The target is the large ribosomal subunit protein uL23c from Emiliania huxleyi.

Target sequence: MCTSSKSLLDLIKYPILTEKTSRLIEQNQYSFAVDRKADKISIKSAVEALFDVQVVAVNTANQPLKKRRVGKFIGKKSRVKRAVVTLAPENSITFFENA

Starting antibody Fv: VH: QVQLQQSGPRLVRPSQTLSLTCAISGDSIGESYYFWSWIRQSPSRGLEWLGRTLYRYGESNYYAVSVKSRITVNPDTSRNQFTLQLNSVTPEDTALYYCARMELLYDPHLYLEYWGQGTLVTVSS VL: QSALTQPASVSGSPGQSITISCTGTSSDDLGKGYVSWYQQHPDKAPKVLLYDDSERPSGVSSRFSGSKSGNTASLTISGLQAEDQADYHCSSSPDHRTLVFGGGTKLTVL

A model of the two together, with the target as the first chain:
């Protein structure tokens, strides 16, 4: 059975819109929940394709994880990886209220 | 199971707008992670990618340089379809037009997985 | 405009293997992008045959295989059958935003 590559655009799960992340937008920094296994290069490419913008930096952090249990227990996946992307000057993202 | 069904007029006069519609079943354009593209084919130019739309958190469109000044691709999430509008057509725009769903994979690789049936559009007076 | 060069035609007899080439017009057209291949029978829309240089979608026969070396990609059809008579198009996206196509190759099964 051939394992297909996942769509690059599916790496971006949803924007993280909180009071704290809204302040980052003023600094042209946008926060997203992304696939746990996404790397910075793929996140940059996905955001650039999804929003037609130029990304100059990507910073990632995993959300706090429950410790995985070894042996017979099924480990929980991390909830999300958070990415903060910084856009080039004069680039911006405007979100619609449809999520 | 994804199916693309095209519709639109087959004869367009020079200087008018060519307008085609692609209806989608088996997927949702409003919540999709895929690009929705138009392609045309003529004996002189072969297959030619024209442009695409993506509707997710906003409308994102990208067009081929050759038609960029005249083309619009619009998503219609309420009817689950997308349209092609090509302004100021000439006989050189006579071609067989296709819609297709375009994949962007991790390795970054674009390809066209599902195609509509094709619509031959003639531009003639 | 064809940024990718394909032979205009190839032919083969049933049961033989044939190869269709696709060459970029600059080293960046195929050296930085992946190639897809489309089969198009007369009066039908193209159908993806291979993507990611060599991956077959579900339902595509293993008789179709692909490879890429440098700036040249190849589609090989083994065990040639009459229904393989069609046009074959290569495509790449060096900038991963637009698609370019080869000029197409007409395969005749003798």

All structures and binding outcomes described here are computed predictions, not measurements.

The first step puts aspartate in place of L:Tyr51, a framework residue that only grazes Ser4 of the target. (H: and L: mark the antibody's heavy and light chains, each numbered sequentially; target residues have no prefix.) The variant ranks worse, so the starting design remains the parent sequence, the best so far and the basis for the next mutation. No reliable bound structure emerges, and so faint an original contact does little to explain the loss.

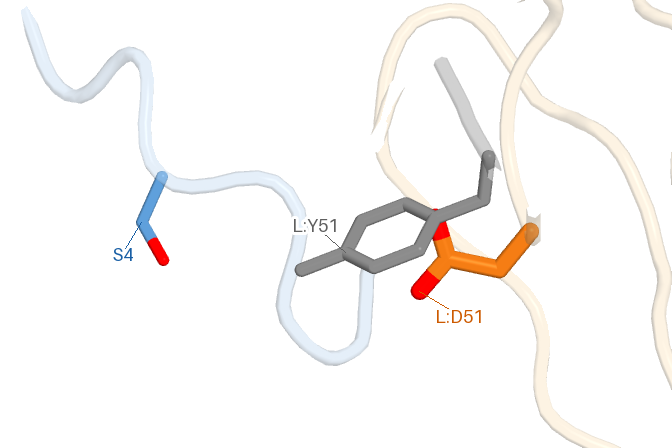
Aspartate (orange) in place of L:Tyr51 (gray) is shown with target Ser4 (blue), the colours used for new, old and target residues in all close-ups. Dashes in these pictures mark polar contacts in a single prediction; the discussion ignores those that don't recur across predictions.

Next come isoleucine in place of H:Phe35, which rests against Leu9 from CDR-H1, and threonine in place of H:Asp107, a CDR-H3 residue with no consistent target contact. Predicted affinity falls, and both are dropped. The variant cannot be placed on the target with confidence. Losing the aromatic ring beside Leu9 is a plausible cause, but so is a change in the shape of CDR-H3.

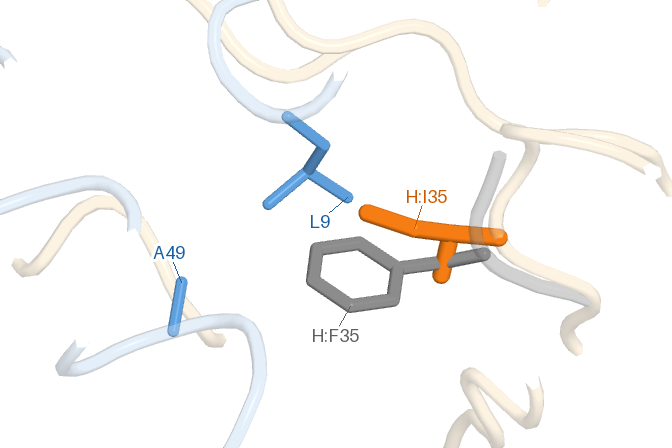
Isoleucine in place of H:Phe35 is overlaid on the parent's pose, with target Leu9 and Ala49.

Step three tries phenylalanine in place of H:Tyr57 in CDR-H2. The tyrosine lies against Tyr14, Pro15, Leu50 and Phe51 and hydrogen-bonds to the Lys13 backbone. This variant ranks far better and becomes the parent sequence. The phenylalanine keeps the contacts with Tyr14, Pro15 and Phe51, giving up Leu50 and the hydrogen bond. Since only a hydroxyl is removed, burying that polar group among largely nonpolar neighbours probably costs more than its bond repays.

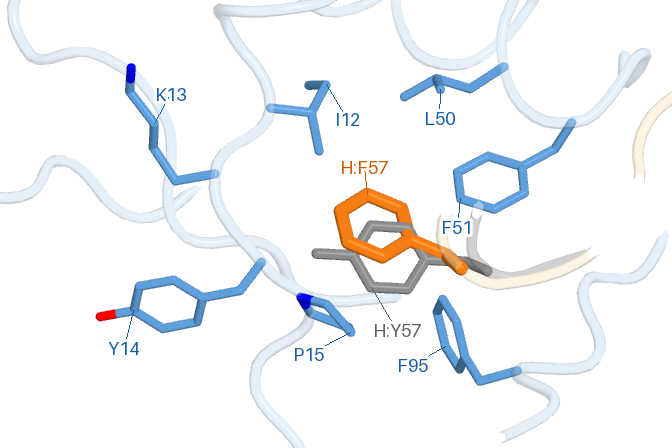
Phenylalanine in place of H:Tyr57 is shown among target residues including Lys13, Tyr14, Pro15, Leu50 and Phe51.

In CDR-H3, threonine goes in place of H:Leu105, which at this point only brushes Lys6 and Leu8. The mutation is predicted to be beneficial and is kept. Threonine makes just a glancing contact with Leu8, while H:Leu104 loses its packing with Leu9 and H:Tyr106 its backbone hydrogen bond with Lys6. The contacts do not account for the gain, though a small polar residue may suit a position with so little to pack against.

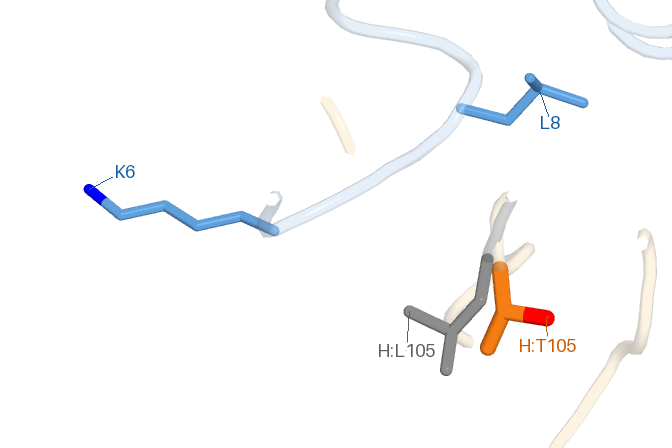
Threonine in place of H:Leu105 appears with target Lys6 and Leu8.

Step five combines threonine in place of H:Ser60 with asparagine in place of H:Pro108. The serine, in CDR-H2, hydrogen-bonds to the Leu50 backbone, and the proline, in CDR-H3, lightly touches Leu8 and Ser45. The calculation favors the pair, and both enter the parent sequence. Threonine preserves the hydrogen bond and adds packing against Leu50, Phe51 and Asp52, while asparagine settles against Leu8. Nearby, H:Arg56 gains contact with Leu50 and H:Leu104 regains Leu9, although H:Arg52 loses a hydrogen bond to the Ala49 backbone. Adding a methyl group while keeping the hydroxyl is an attractive explanation, but either mutation could be responsible.

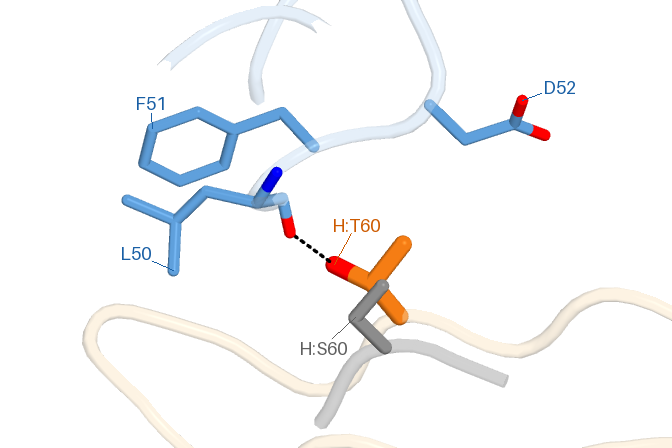
Threonine in place of H:Ser60 is drawn with target Leu50, Phe51 and Asp52.

The following step puts lysine in place of L:Arg97, the CDR-L3 residue that forms a salt bridge with Asp52 and a hydrogen bond to the Val53 backbone. The change is predicted to be neutral, and arginine stays. Lysine retains the salt bridge without the backbone bond, suggesting that this bond contributes little.

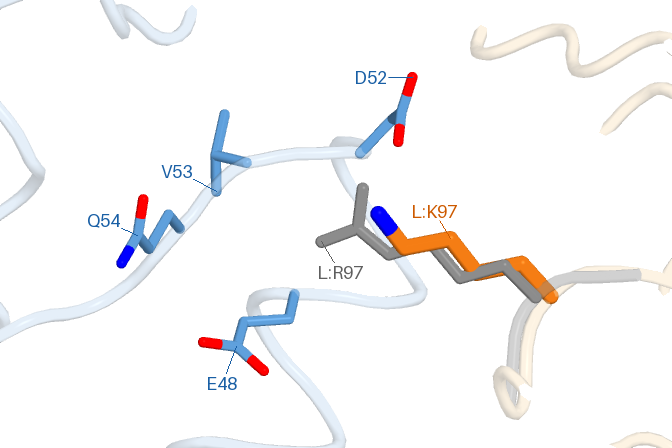
Lysine in place of L:Arg97 is shown with target Glu48, Asp52, Val53 and Gln54.

Two leucines then change together, with phenylalanine in place of H:Leu54 and glutamine in place of H:Leu104. The first, in CDR-H2, contacts Leu9 and Leu50; the second, in CDR-H3, lies against Leu8 and Leu9 and shares a backbone hydrogen bond with Leu8. The variant ranks worse and is set aside. Both new residues keep those contacts, and polar interactions appear: the H:Gln104 backbone with Ser7, H:Arg52 with the Ala49 backbone, and H:Arg56 with Asp10. H:Tyr33 also gains packing against Ser7. However, H:Phe35 loses Ala49, H:Arg56 loses Leu50, and H:Phe57 loses a backbone hydrogen bond with Phe96. Extra bulk or an amide among the target's leucines may disturb the surrounding fit more than the new bonds can offset.

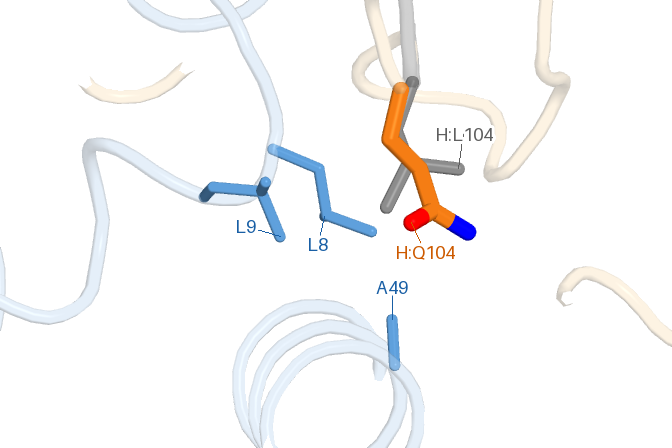
Glutamine in place of H:Leu104 appears with target Leu8, Leu9 and Ala49.

Step eight introduces glycine in place of H:Arg56 and tyrosine in place of H:Phe57. The arginine hydrogen-bonds to the backbones of Leu9 and Ile12 and leans on Leu50. The phenylalanine contacts Tyr14, Pro15, Leu50 and Phe51, and pairs its backbone with that of Phe96. Predicted affinity falls sharply, so the parent sequence stands. No dependable pose is available to inspect. Restoring the hydroxyl reverses step three and probably explains at least part of the drop, while glycine may add to it by removing an anchor and loosening the loop.

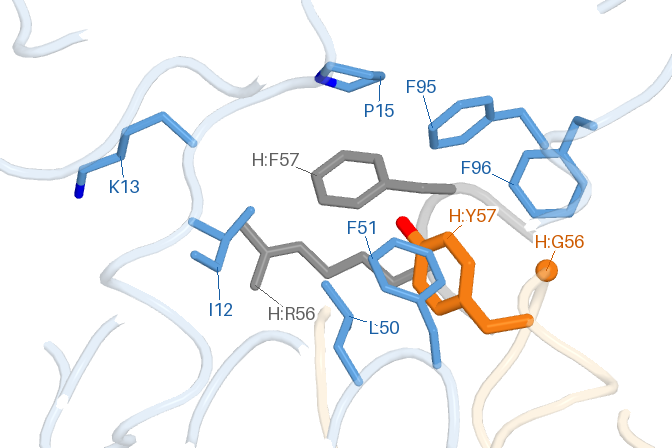
Glycine in place of H:Arg56 and tyrosine in place of H:Phe57 are overlaid on the parent's pose, with target residues including Ile12, Lys13, Pro15, Leu50 and Phe96.

The next pair is glutamine in place of H:Gly58, which skims Thr94 and Phe96 from CDR-H2, and valine in place of H:Glu103, a CDR-H3 residue without a stable target contact. Predicted affinity rises, and both mutations are carried forward. Glutamine lies against Phe51 and hydrogen-bonds to the Thr94 backbone, valine just reaches Lys6, and H:Asn108 loses its packing with Leu8. Glutamine has the more visible contacts, but valine could act through loop conformation or the removal of a charge, and this step cannot separate them.

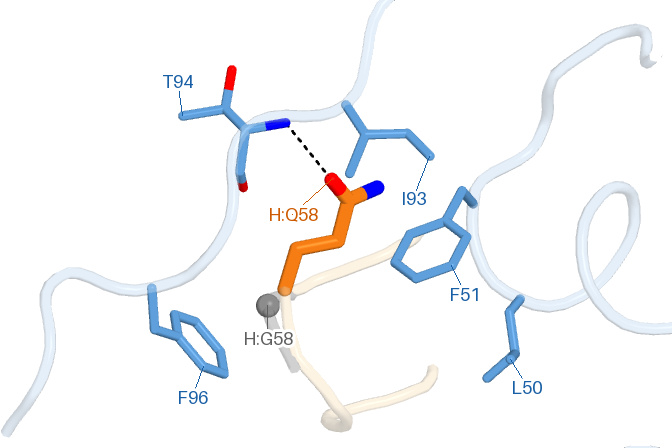
Glutamine in place of H:Gly58 is shown with target Leu50, Phe51, Ile93, Thr94 and Phe96.

Step ten tests asparagine in place of H:Tyr33 in CDR-H1 and tryptophan in place of H:Tyr55 in CDR-H2. H:Tyr33 contacts Asp10 and hydrogen-bonds through its backbone to Ser7, while H:Tyr55 rests on Phe96. The ranking is essentially unchanged, and neither is adopted. Asparagine keeps the old contacts, adding packing with Leu9 and a hydrogen bond to Asp10, and tryptophan still meets Phe96. Both positions seem tolerant, unless opposing effects cancel.

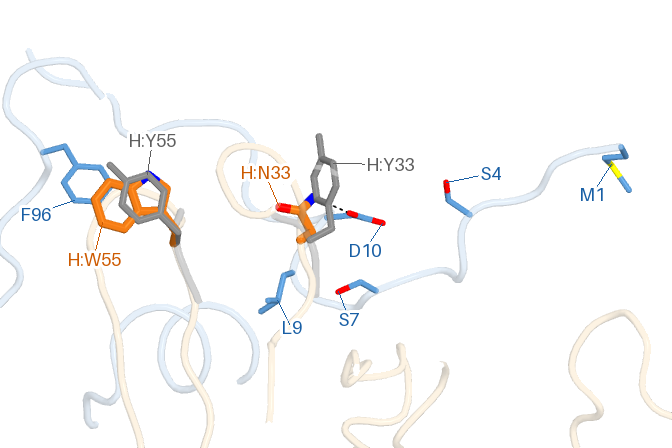
Asparagine in place of H:Tyr33 and tryptophan in place of H:Tyr55 appear with target residues including Ser7, Leu9, Asp10 and Phe96.

Glycine now goes back in place of H:Gln58, whose contacts are with Phe51 and the Thr94 backbone. The reversal is predicted to be neutral, and the parent sequence keeps glutamine. Glycine loses both interactions and merely grazes Phe96. Those contacts therefore look dispensable, which points to H:Val103 as the likelier source of the gain in step nine.

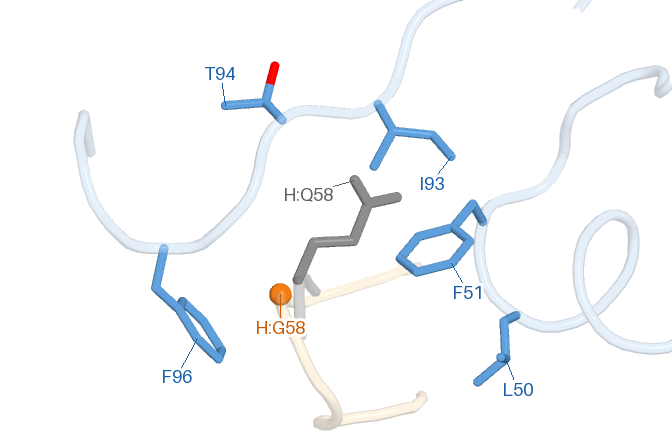
Glycine in place of H:Gln58 is drawn with target Leu50, Phe51, Ile93, Thr94 and Phe96.

Step twelve puts lysine in place of H:Arg56 and glutamine in place of L:Arg97. The heavy-chain arginine bonds to the Ile12 backbone and contacts Leu50; the light-chain one engages Asp52 and the Val53 backbone. The combination is disfavored by the calculation and discarded. Lysine is left with a marginal contact to Phe96, and glutamine only brushes Glu48, Ala49 and Asp52. Lysine may be unable to reproduce the hydrogen bonding of a guanidinium group, and glutamine has no charge to offer Asp52, so either could explain the loss.

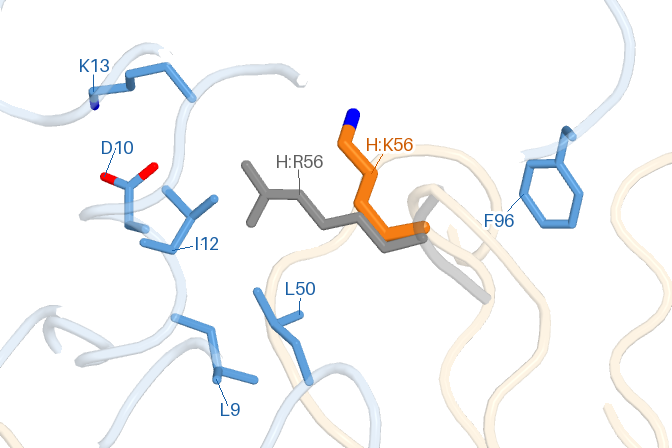
Lysine in place of H:Arg56 is shown with target Leu9, Asp10, Ile12, Lys13, Leu50 and Phe96.

Lysine in place of L:Arg97 is then tried in the current parent sequence, where arginine still bonds to Asp52 and the Val53 backbone. Predicted affinity holds level, and arginine is retained. This time lysine scarcely reaches Asp52. A well-formed salt bridge thus seems unnecessary, though a positive charge nearby may still help.

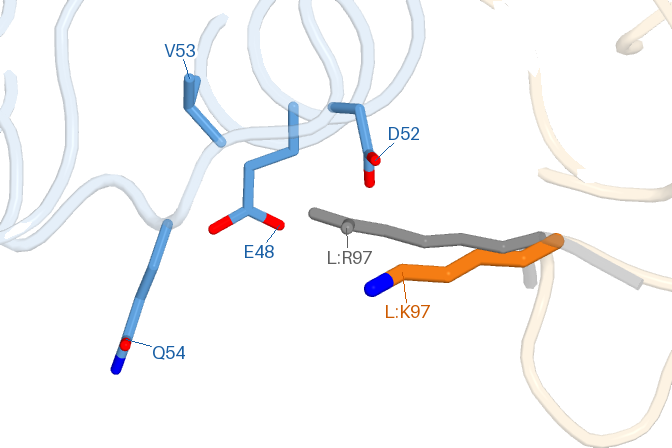
Lysine in place of L:Arg97 appears with target Glu48, Asp52, Val53 and Gln54.

Step fourteen has asparagine in place of H:Gln58, shortening the residue that meets Phe51 and the Thr94 backbone. The variant ranks about the same and is not taken forward. Asparagine makes both interactions, while H:Thr60 loses its packing with Leu50 and Asp52. Together with the glycine result, this suggests a permissive position.

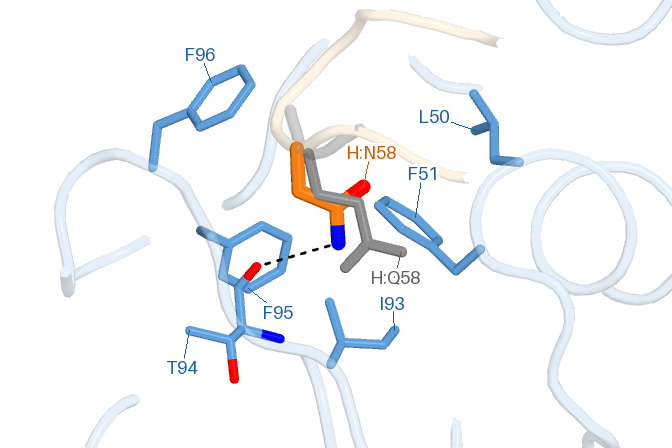
Asparagine in place of H:Gln58 is drawn with target residues including Leu50, Phe51, Thr94 and Phe96.

Next is tryptophan in place of H:Phe57, which now sits against Tyr14, Pro15, Phe51 and Phe95 and shares a backbone hydrogen bond with Phe96. The calculation shows no clear preference, so phenylalanine remains. Tryptophan keeps all these contacts and extends to Ile12 and Lys13. The site apparently has room for a larger ring, supporting the idea that tyrosine's drawback is its hydroxyl rather than its size.

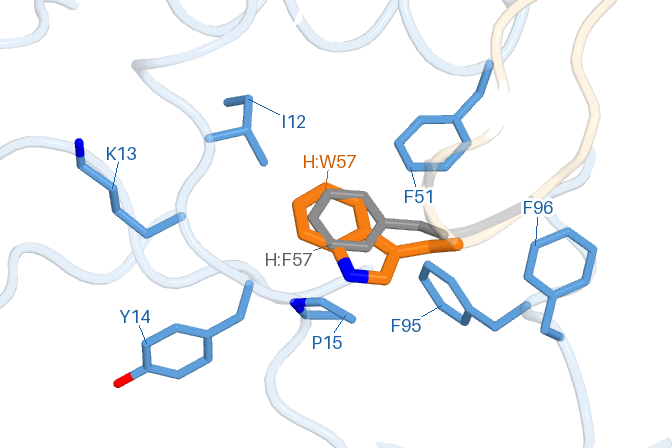
Tryptophan in place of H:Phe57 is shown with target Ile12, Lys13, Tyr14, Pro15, Phe51, Phe95 and Phe96.

Step sixteen pairs phenylalanine in place of H:Leu104 with lysine in place of L:Arg97. The leucine contacts Leu8 and Leu9 and bonds backbone to backbone with Leu8, while the arginine engages Asp52 and Val53. Together the mutations are predicted to be neutral, leaving the parent sequence unchanged. Phenylalanine preserves the leucine's contacts and adds Ala49, and lysine only skims Asp52. H:Val103 gains packing with Lys6, but H:Leu54 loses Leu9. The larger hydrophobic side chain seems to redistribute the packing without improving it.

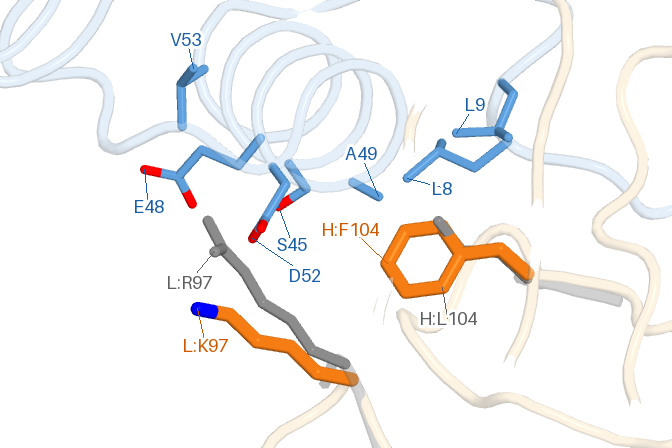
Phenylalanine in place of H:Leu104 and lysine in place of L:Arg97 appear with target residues including Leu8, Leu9, Ala49, Asp52 and Val53.

The best design overall is the parent sequence established in step nine. It differs from the start by H:Phe57, H:Gln58, H:Thr60, H:Val103, H:Thr105 and H:Asn108, ranks far better, and has a confidently predicted interface.

Final sequence: VH: QVQLQQSGPRLVRPSQTLSLTCAISGDSIGESYYFWSWIRQSPSRGLEWLGRTLYRFQETNYYAVSVKSRITVNPDTSRNQFTLQLNSVTPEDTALYYCARMVLTYDNHLYLEYWGQGTLVTVSS VL: QSALTQPASVSGSPGQSITISCTGTSSDDLGKGYVSWYQQHPDKAPKVLLYDDSERPSGVSSRFSGSKSGNTASLTISGLQAEDQADYHCSSSPDHRTLVFGGGTKLTVL

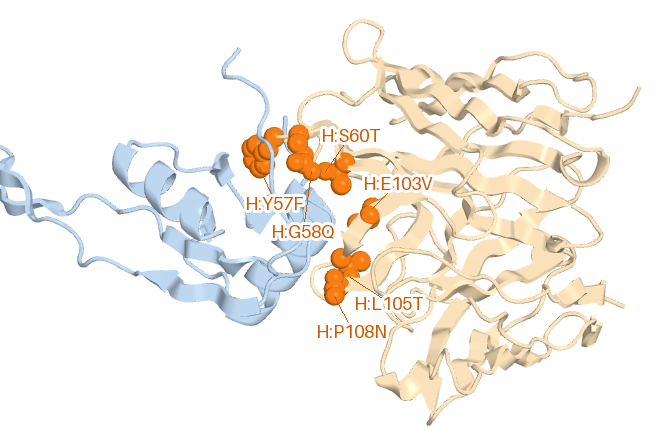
The whole final complex is shown with the target in pale blue, the binder in pale orange and the side chains that differ from the start as orange spheres.

Against this target, the predictions favor a binder that covers two hydrophobic patches and hydrogen-bonds to the backbone around them. At the patch formed by Tyr14, Pro15, Phe51 and Phe95, the clearest preference is for an aromatic ring without a hydroxyl at H:57, either phenylalanine or tryptophan. The patch of Leu8, Leu9, Ala49 and Leu50 is covered by H:Phe35, H:Leu54, H:Tyr106 and a hydrophobic residue at H:104, where leucine or phenylalanine appears to serve. Around these, the favored designs have arginine at H:56 to reach the Ile12 backbone, threonine at H:60 against Leu50, and arginine or lysine at L:97 near Asp52. Residues that hardly touch the target also count: threonine is favored at H:105, and probably valine at H:103. H:Thr60 and H:Asn108 are supported only as a pair, while H:58 and apparently H:33 and H:55 allow some variety.

The calculation disfavors tyrosine at H:57 and aspartate at L:51. With less certainty, because these mutations come in pairs, it also argues against replacing H:Arg56, H:Phe35 or H:Asp107, enlarging H:Leu54, making H:104 polar, or removing the charge at L:97. Extra contacts or hydrogen bonds alone are no assurance that predicted affinity will rise.